The starting design is an 84-residue helical minibinder: EITFPEADKKYGKPIKKLAKQFKKKSAEELAKELIKLIKENNISSNIRRYLLLMLYNEAVGKDKKGVEKWLKVKEIVEEEMRKQ

Its target is an antibiotic biosynthesis monooxygenase from Pseudomonadota: MISRRTLIGWLALAPLLASAEENQQQAPKSDTAEQMYGLIGQLVAAPGKRDELASILINGIAGMPGCLSYIVSNDLQDDNALWVTEVWQSKAQHGASLSLDSVRQAIAKGRPLIAGFGQRVETLPLGGQGV

The binder's third helix lies across target L98, R104, I107, R111 and F117. Its first helix sets F4 against target residues 114–117 and pairs D8 with target R111, while its fourth covers target L98 and S99 and reaches W10.

All structures and binding outcomes here are computed predictions rather than experimental measurements. Each round alters the reference, the best design so far, and substitutions always name binder residues.

## Round 1

Q: Binder D63 sits in a loop without lasting target contact. What does D63N do?

A: The variant is expected to be a much weaker binder. It cannot be placed reliably on the target, and the contacts do not explain why.

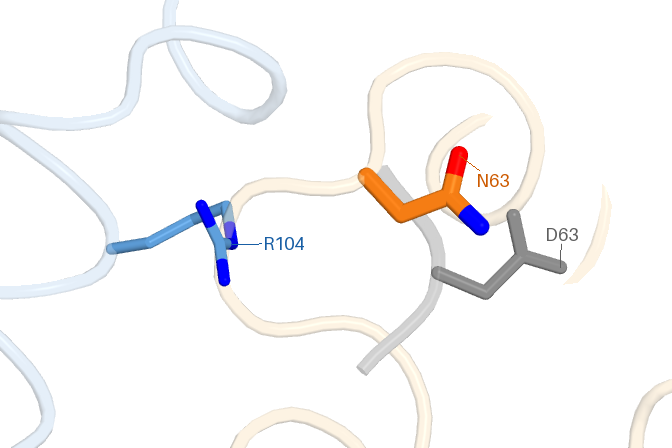
D63N overlaid on the earlier pose near target R104, with the old side chain gray, the new orange and target residues blue. These views use one predicted model apiece and draw its polar contacts as dashes; only those that persist from model to model count as bonds in the text.

## Round 2

Q: Binder R49 lies against target F117 and hydrogen-bonds to the G118 backbone, while binder K74 touches target W10. What follows from R49F with K74A?

A: A stronger binder is expected, and it becomes the reference. The pose shifts: F49 meets target G9, W10 and F117, binder L53 also reaches F117, and A74 makes no lasting contact. This aromatic patch may prefer an uncharged neighbor, though either substitution could be responsible.

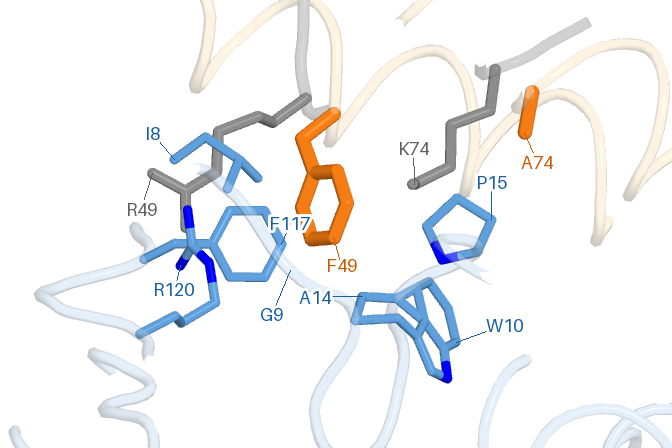
R49F and K74A with target G9, W10 and F117.

## Round 3

Q: Binder F49 touches target G9, W10 and F117, and binder W70 touches target P15 and L98. How do F49Q and W70Y fare?

A: This pair is expected to make a stronger binder and is carried forward. In the shifted pose, Q49 keeps target F117, Y70 only grazes P15, and binder L53 moves from F117 to I107. Smaller side chains may let the helices settle better, but their effects cannot be separated.

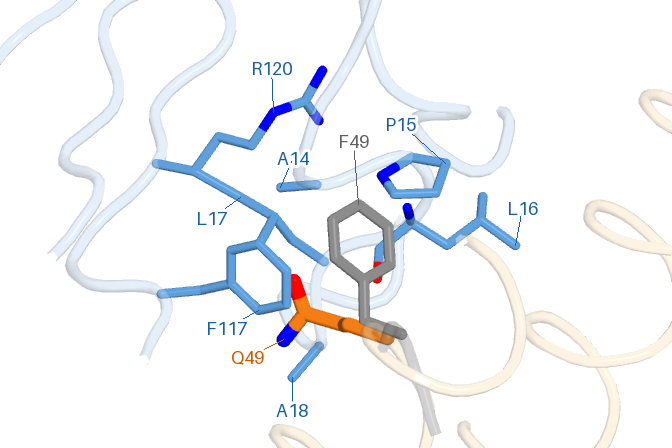
F49Q with target P15, L16 and F117.

## Round 4

Q: Binder D8 forms a salt bridge with target R111, and binder N57 hydrogen-bonds to it. What about D8P with N57D?

A: The result is expected to be a much weaker binder. D57 gains a salt bridge to R111, but P8 loses its own, and the shifted binder gives up contacts with target I107 and R104. Proline may also distort the first helix.

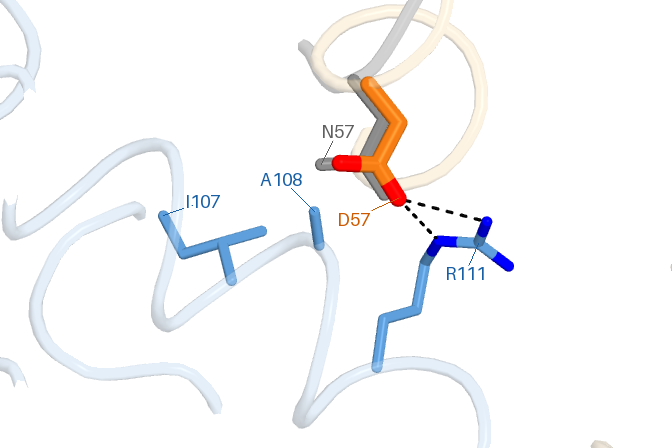
N57D with target I107, A108 and R111.

## Round 5

Q: Binder V67, in the fourth helix, rests on target L98 and S99. How does V67M compare?

A: It is expected to be a weaker binder. M67 keeps only L98, and binder Y56 and L71 both stop packing against that leucine. The longer side chain probably holds its neighbors away.

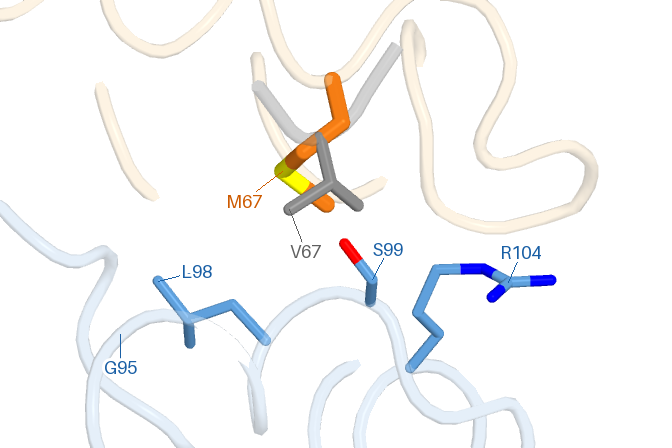
V67M with target G95, L98, S99 and R104.

## Round 6

Q: The backbone of binder V60 hydrogen-bonds to target R104. What is the effect of V60Y?

A: Expect a weaker binder. Y60 touches target S99 and R104 and hydrogen-bonds to the S99 backbone, but the pose moves. Position 60's backbone bond to R104 is gone, as are the R104 contacts of binder G61 and K64. The ring seems to cost more than it adds.

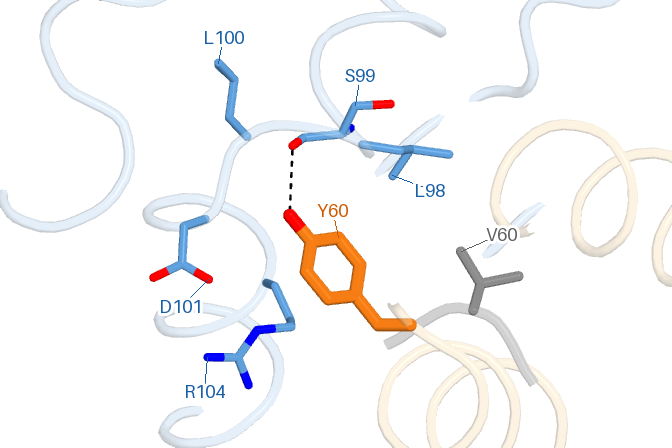
V60Y with target S99, D101 and R104.

## Round 7

Q: Binder M54 leans on target R111. What happens with M54W?

A: A much weaker binder is expected. W54 still touches R111, but the pose shifts and binder V60 and G61 lose their backbone bonds to target R104. The bulky indole likely levers the helix out of position.

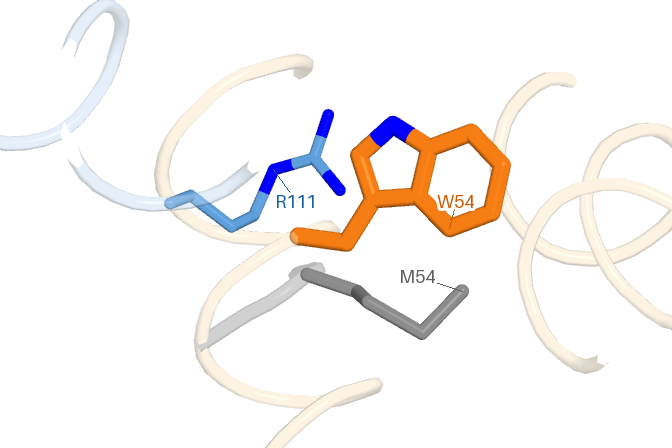
M54W beside target R111.

## Round 8

Q: Binder F4 covers target I114 through F117, and binder L53 contacts target I107 and R111. Where do F4A and L53G lead?

A: The design is expected to be a much weaker binder. No dependable pose emerges. Both substitutions strip away hydrophobic surface, and glycine may loosen the helix, so either could be the cause.

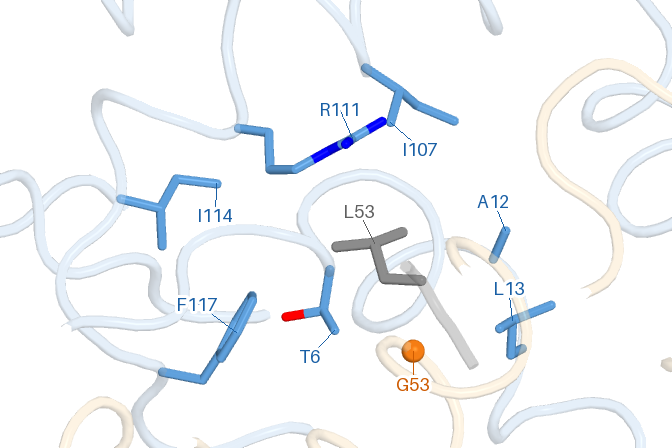
L53G with target I107, R111, I114 and F117.

## Round 9

Q: Binder L52 touches target L16. What does L52F change?

A: The variant is expected to bind about as well as the reference, which stays. The pose shifts and F52 meets target L13 instead, apparently trading one hydrophobic contact for another.

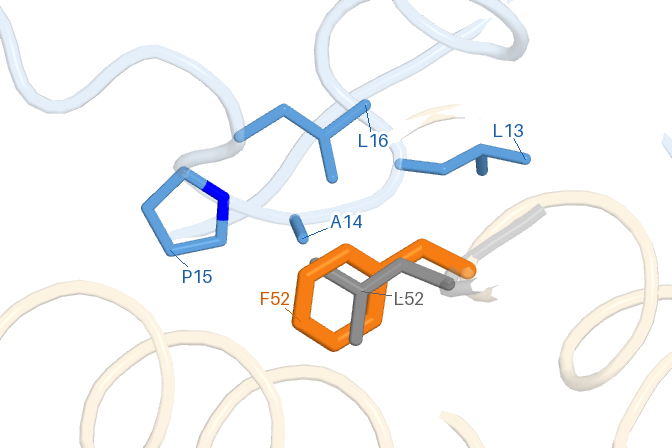
L52F with target L13 through L16.

## Round 10

Q: Binder S45 has no lasting target contact, while binder N57 hydrogen-bonds to target R111. How does S45F with N57I perform?

A: Together they are expected to give a weaker binder. I57 lies against target I107, A108 and R111 without the hydrogen bond, and F45 finds no partner. Either the lost bond or an unburied ring could account for this.

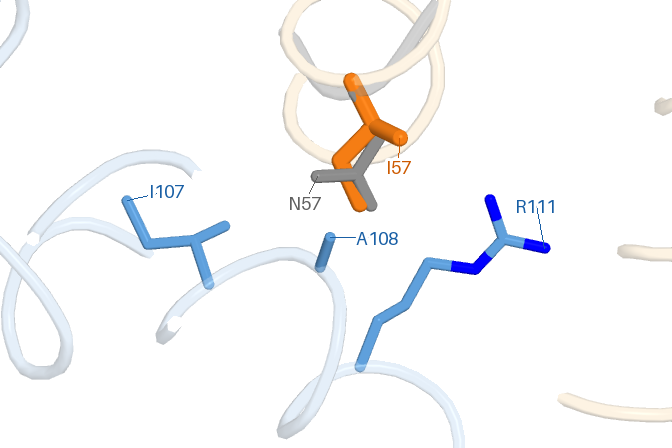
N57I with target I107, A108 and R111.

## Round 11

Q: Binder D8 pairs with target R111, and binder Y50 hydrogen-bonds to R111 while touching it and F117. What comes of D8A with Y50R?

A: This is expected to be a much weaker binder. Its placement on the target becomes uncertain. Removing a negative charge and adding a positive one beside R111 plausibly turns attraction into repulsion.

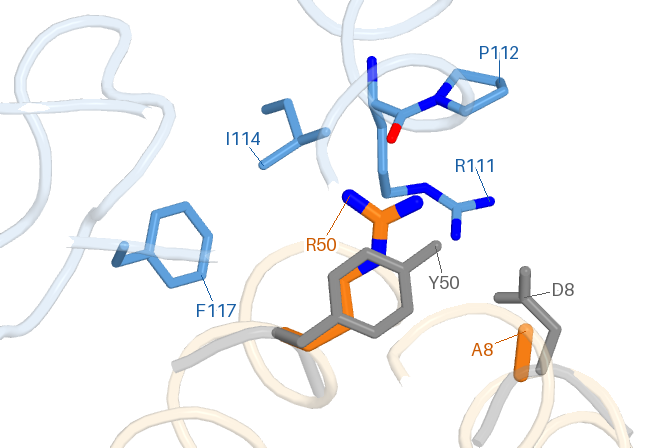
Y50R and D8A overlaid on the earlier pose, with target R111, I114 and F117.

## Round 12

Q: Binder L53 contacts target I107 and R111, while binder E79 has no regular partner. What do L53F and E79A do?

A: They are expected to produce a much weaker binder. F53 adds target L13, I114 and F117 to its contacts as the pose shifts, and A79 stays off the target. The ring may crowd the interface, although an effect of E79A on the fold cannot be excluded.

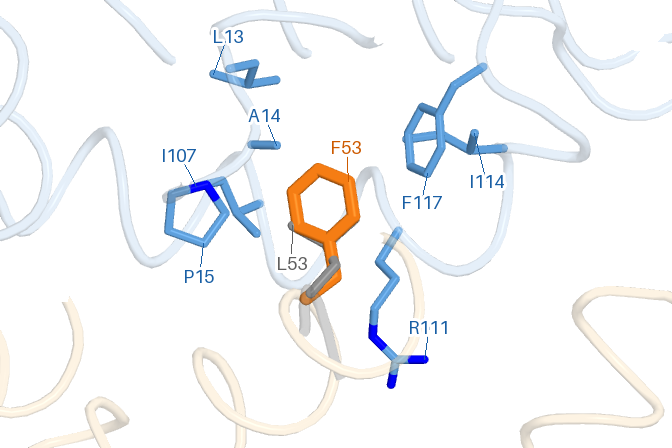
L53F with target L13, I107, R111, I114 and F117.

## Round 13

Q: Binder N46 touches target F117 and hydrogen-bonds to its backbone, while binder Y70 grazes target P15. How do N46D and Y70M compare?

A: The expectation is a weaker binder. In the shifted pose, D46 only brushes target G116 and F117, and M70 has no lasting contact. Aspartate lacks asparagine's side-chain hydrogen-bond donor, which may explain the lost bond, though Y70M could also contribute.

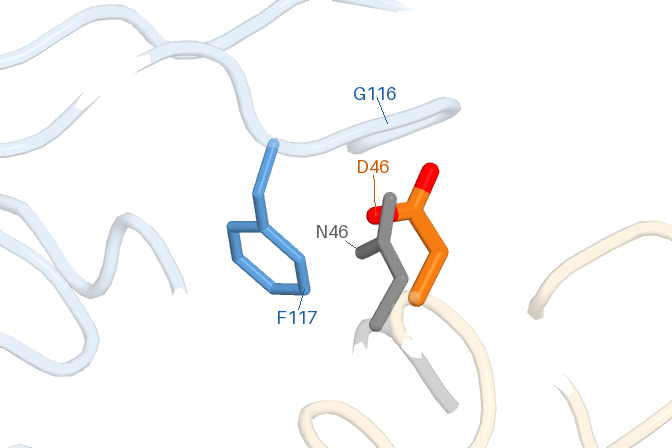
N46D with target G116 and F117.

## Round 14

Q: Binder E1 has no lasting target contact, and binder N57 hydrogen-bonds to target R111. What about E1D with N57D?

A: Little change in binding is expected, so the reference stands. D1 stays free, and D57 forms a salt bridge with R111. Aspartate thus seems tolerated at 57, which points to D8P as the main problem in round 4.

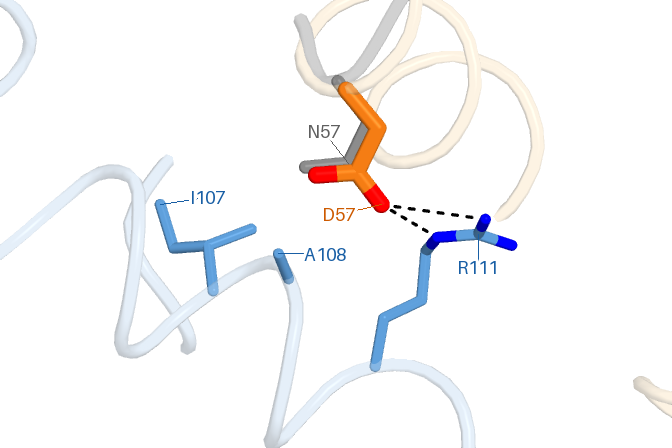
N57D beside target I107, A108 and R111.

## Round 15

Q: Binder E78, in the fourth helix, touches target L16. What does E78L bring?

A: It is expected to be a weaker binder. L78 holds no lasting contact, so the substitution may simply leave a hydrophobic side chain exposed.

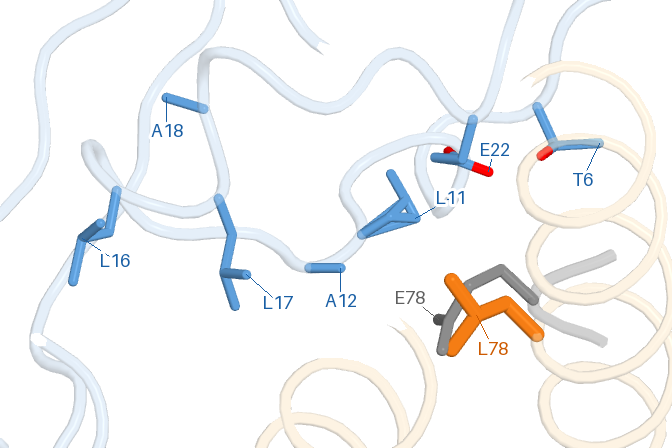
E78L with target L16, L17 and A18.

## Round 16

Q: Binder R48 has no regular target partner, and binder D63 skims target R104. How do R48L and D63W fare?

A: The variant is expected to be a comparable binder and is not kept. Neither new side chain engages the target, and the shifted pose loses binder V60's bond to R104. Since aspartate 63 seems dispensable here, round 1 remains unexplained.

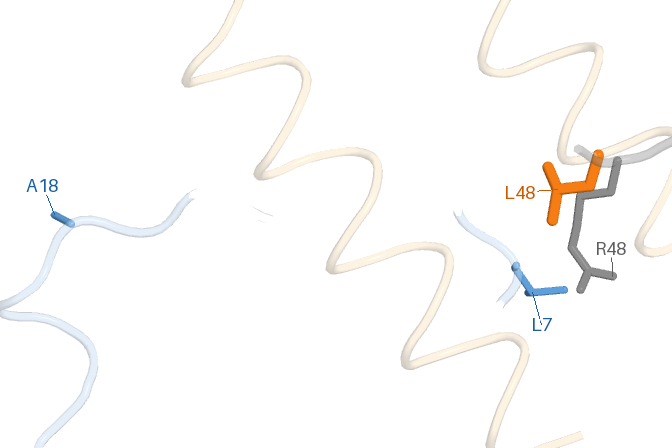
R48L with target L7 and A18.

## Round 17

Q: Binder V67 rests on target L98 and S99. What does V67A do?

A: A stronger binder is expected, and it becomes the reference. A67 retains both contacts. Together with V67M, this suggests a tight spot that suits a small side chain, and alanine also favors helices.

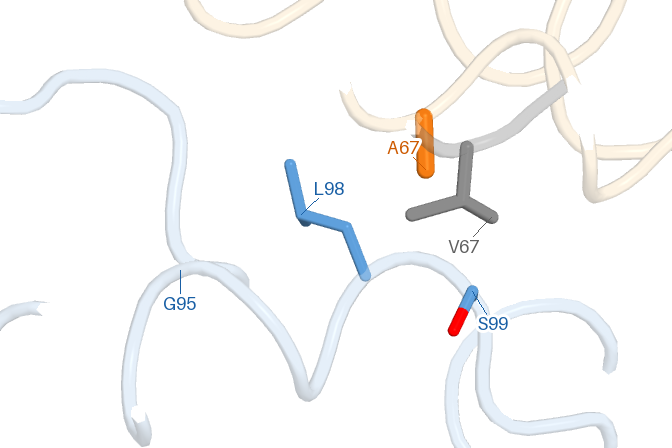
V67A with target G95, L98 and S99.

## What the predictions favor

The best design overall carries R49Q, V67A, W70Y and K74A and is expected to be a much stronger binder than the start: EITFPEADKKYGKPIKKLAKQFKKKSAEELAKELIKLIKENNISSNIRQYLLLMLYNEAVGKDKKGAEKYLKVAEIVEEEMRKQ

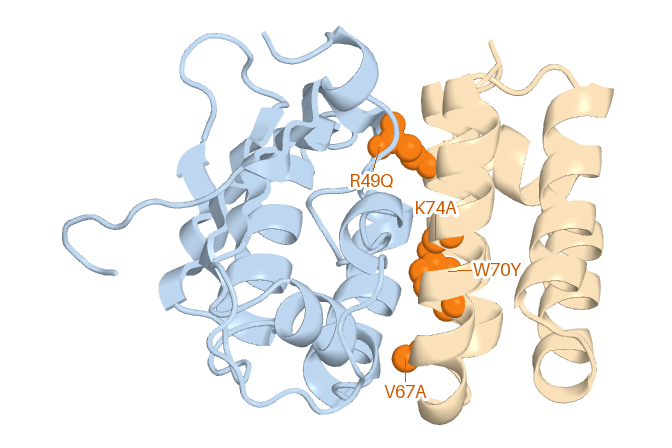
The final complex, with the target pale blue, the binder pale orange and side chains that differ from the start as orange spheres.

The predictions favor surrounding target R111 with an acid at binder position 8, a hydrogen-bonding tyrosine at 50, and moderate hydrophobic side chains at 53 and 54. Position 57 appears to accept asparagine or aspartate. Target residues 114–117 are served by the binder's aromatic F4, the amide of N46 and uncharged Q49. Several of these preferences rest on paired substitutions and are therefore tentative.

Target R104 is held by the backbone of binder V60 and G61, while target L98 is covered by binder Y56, Y70, L71 and a small residue at 67. The predictions discourage extra bulk at 54, 60, 67 and probably 53, positive charge beside R111, and stripping F4 and L53 together. New contacts seem to offer little when they displace those already holding the helices in place.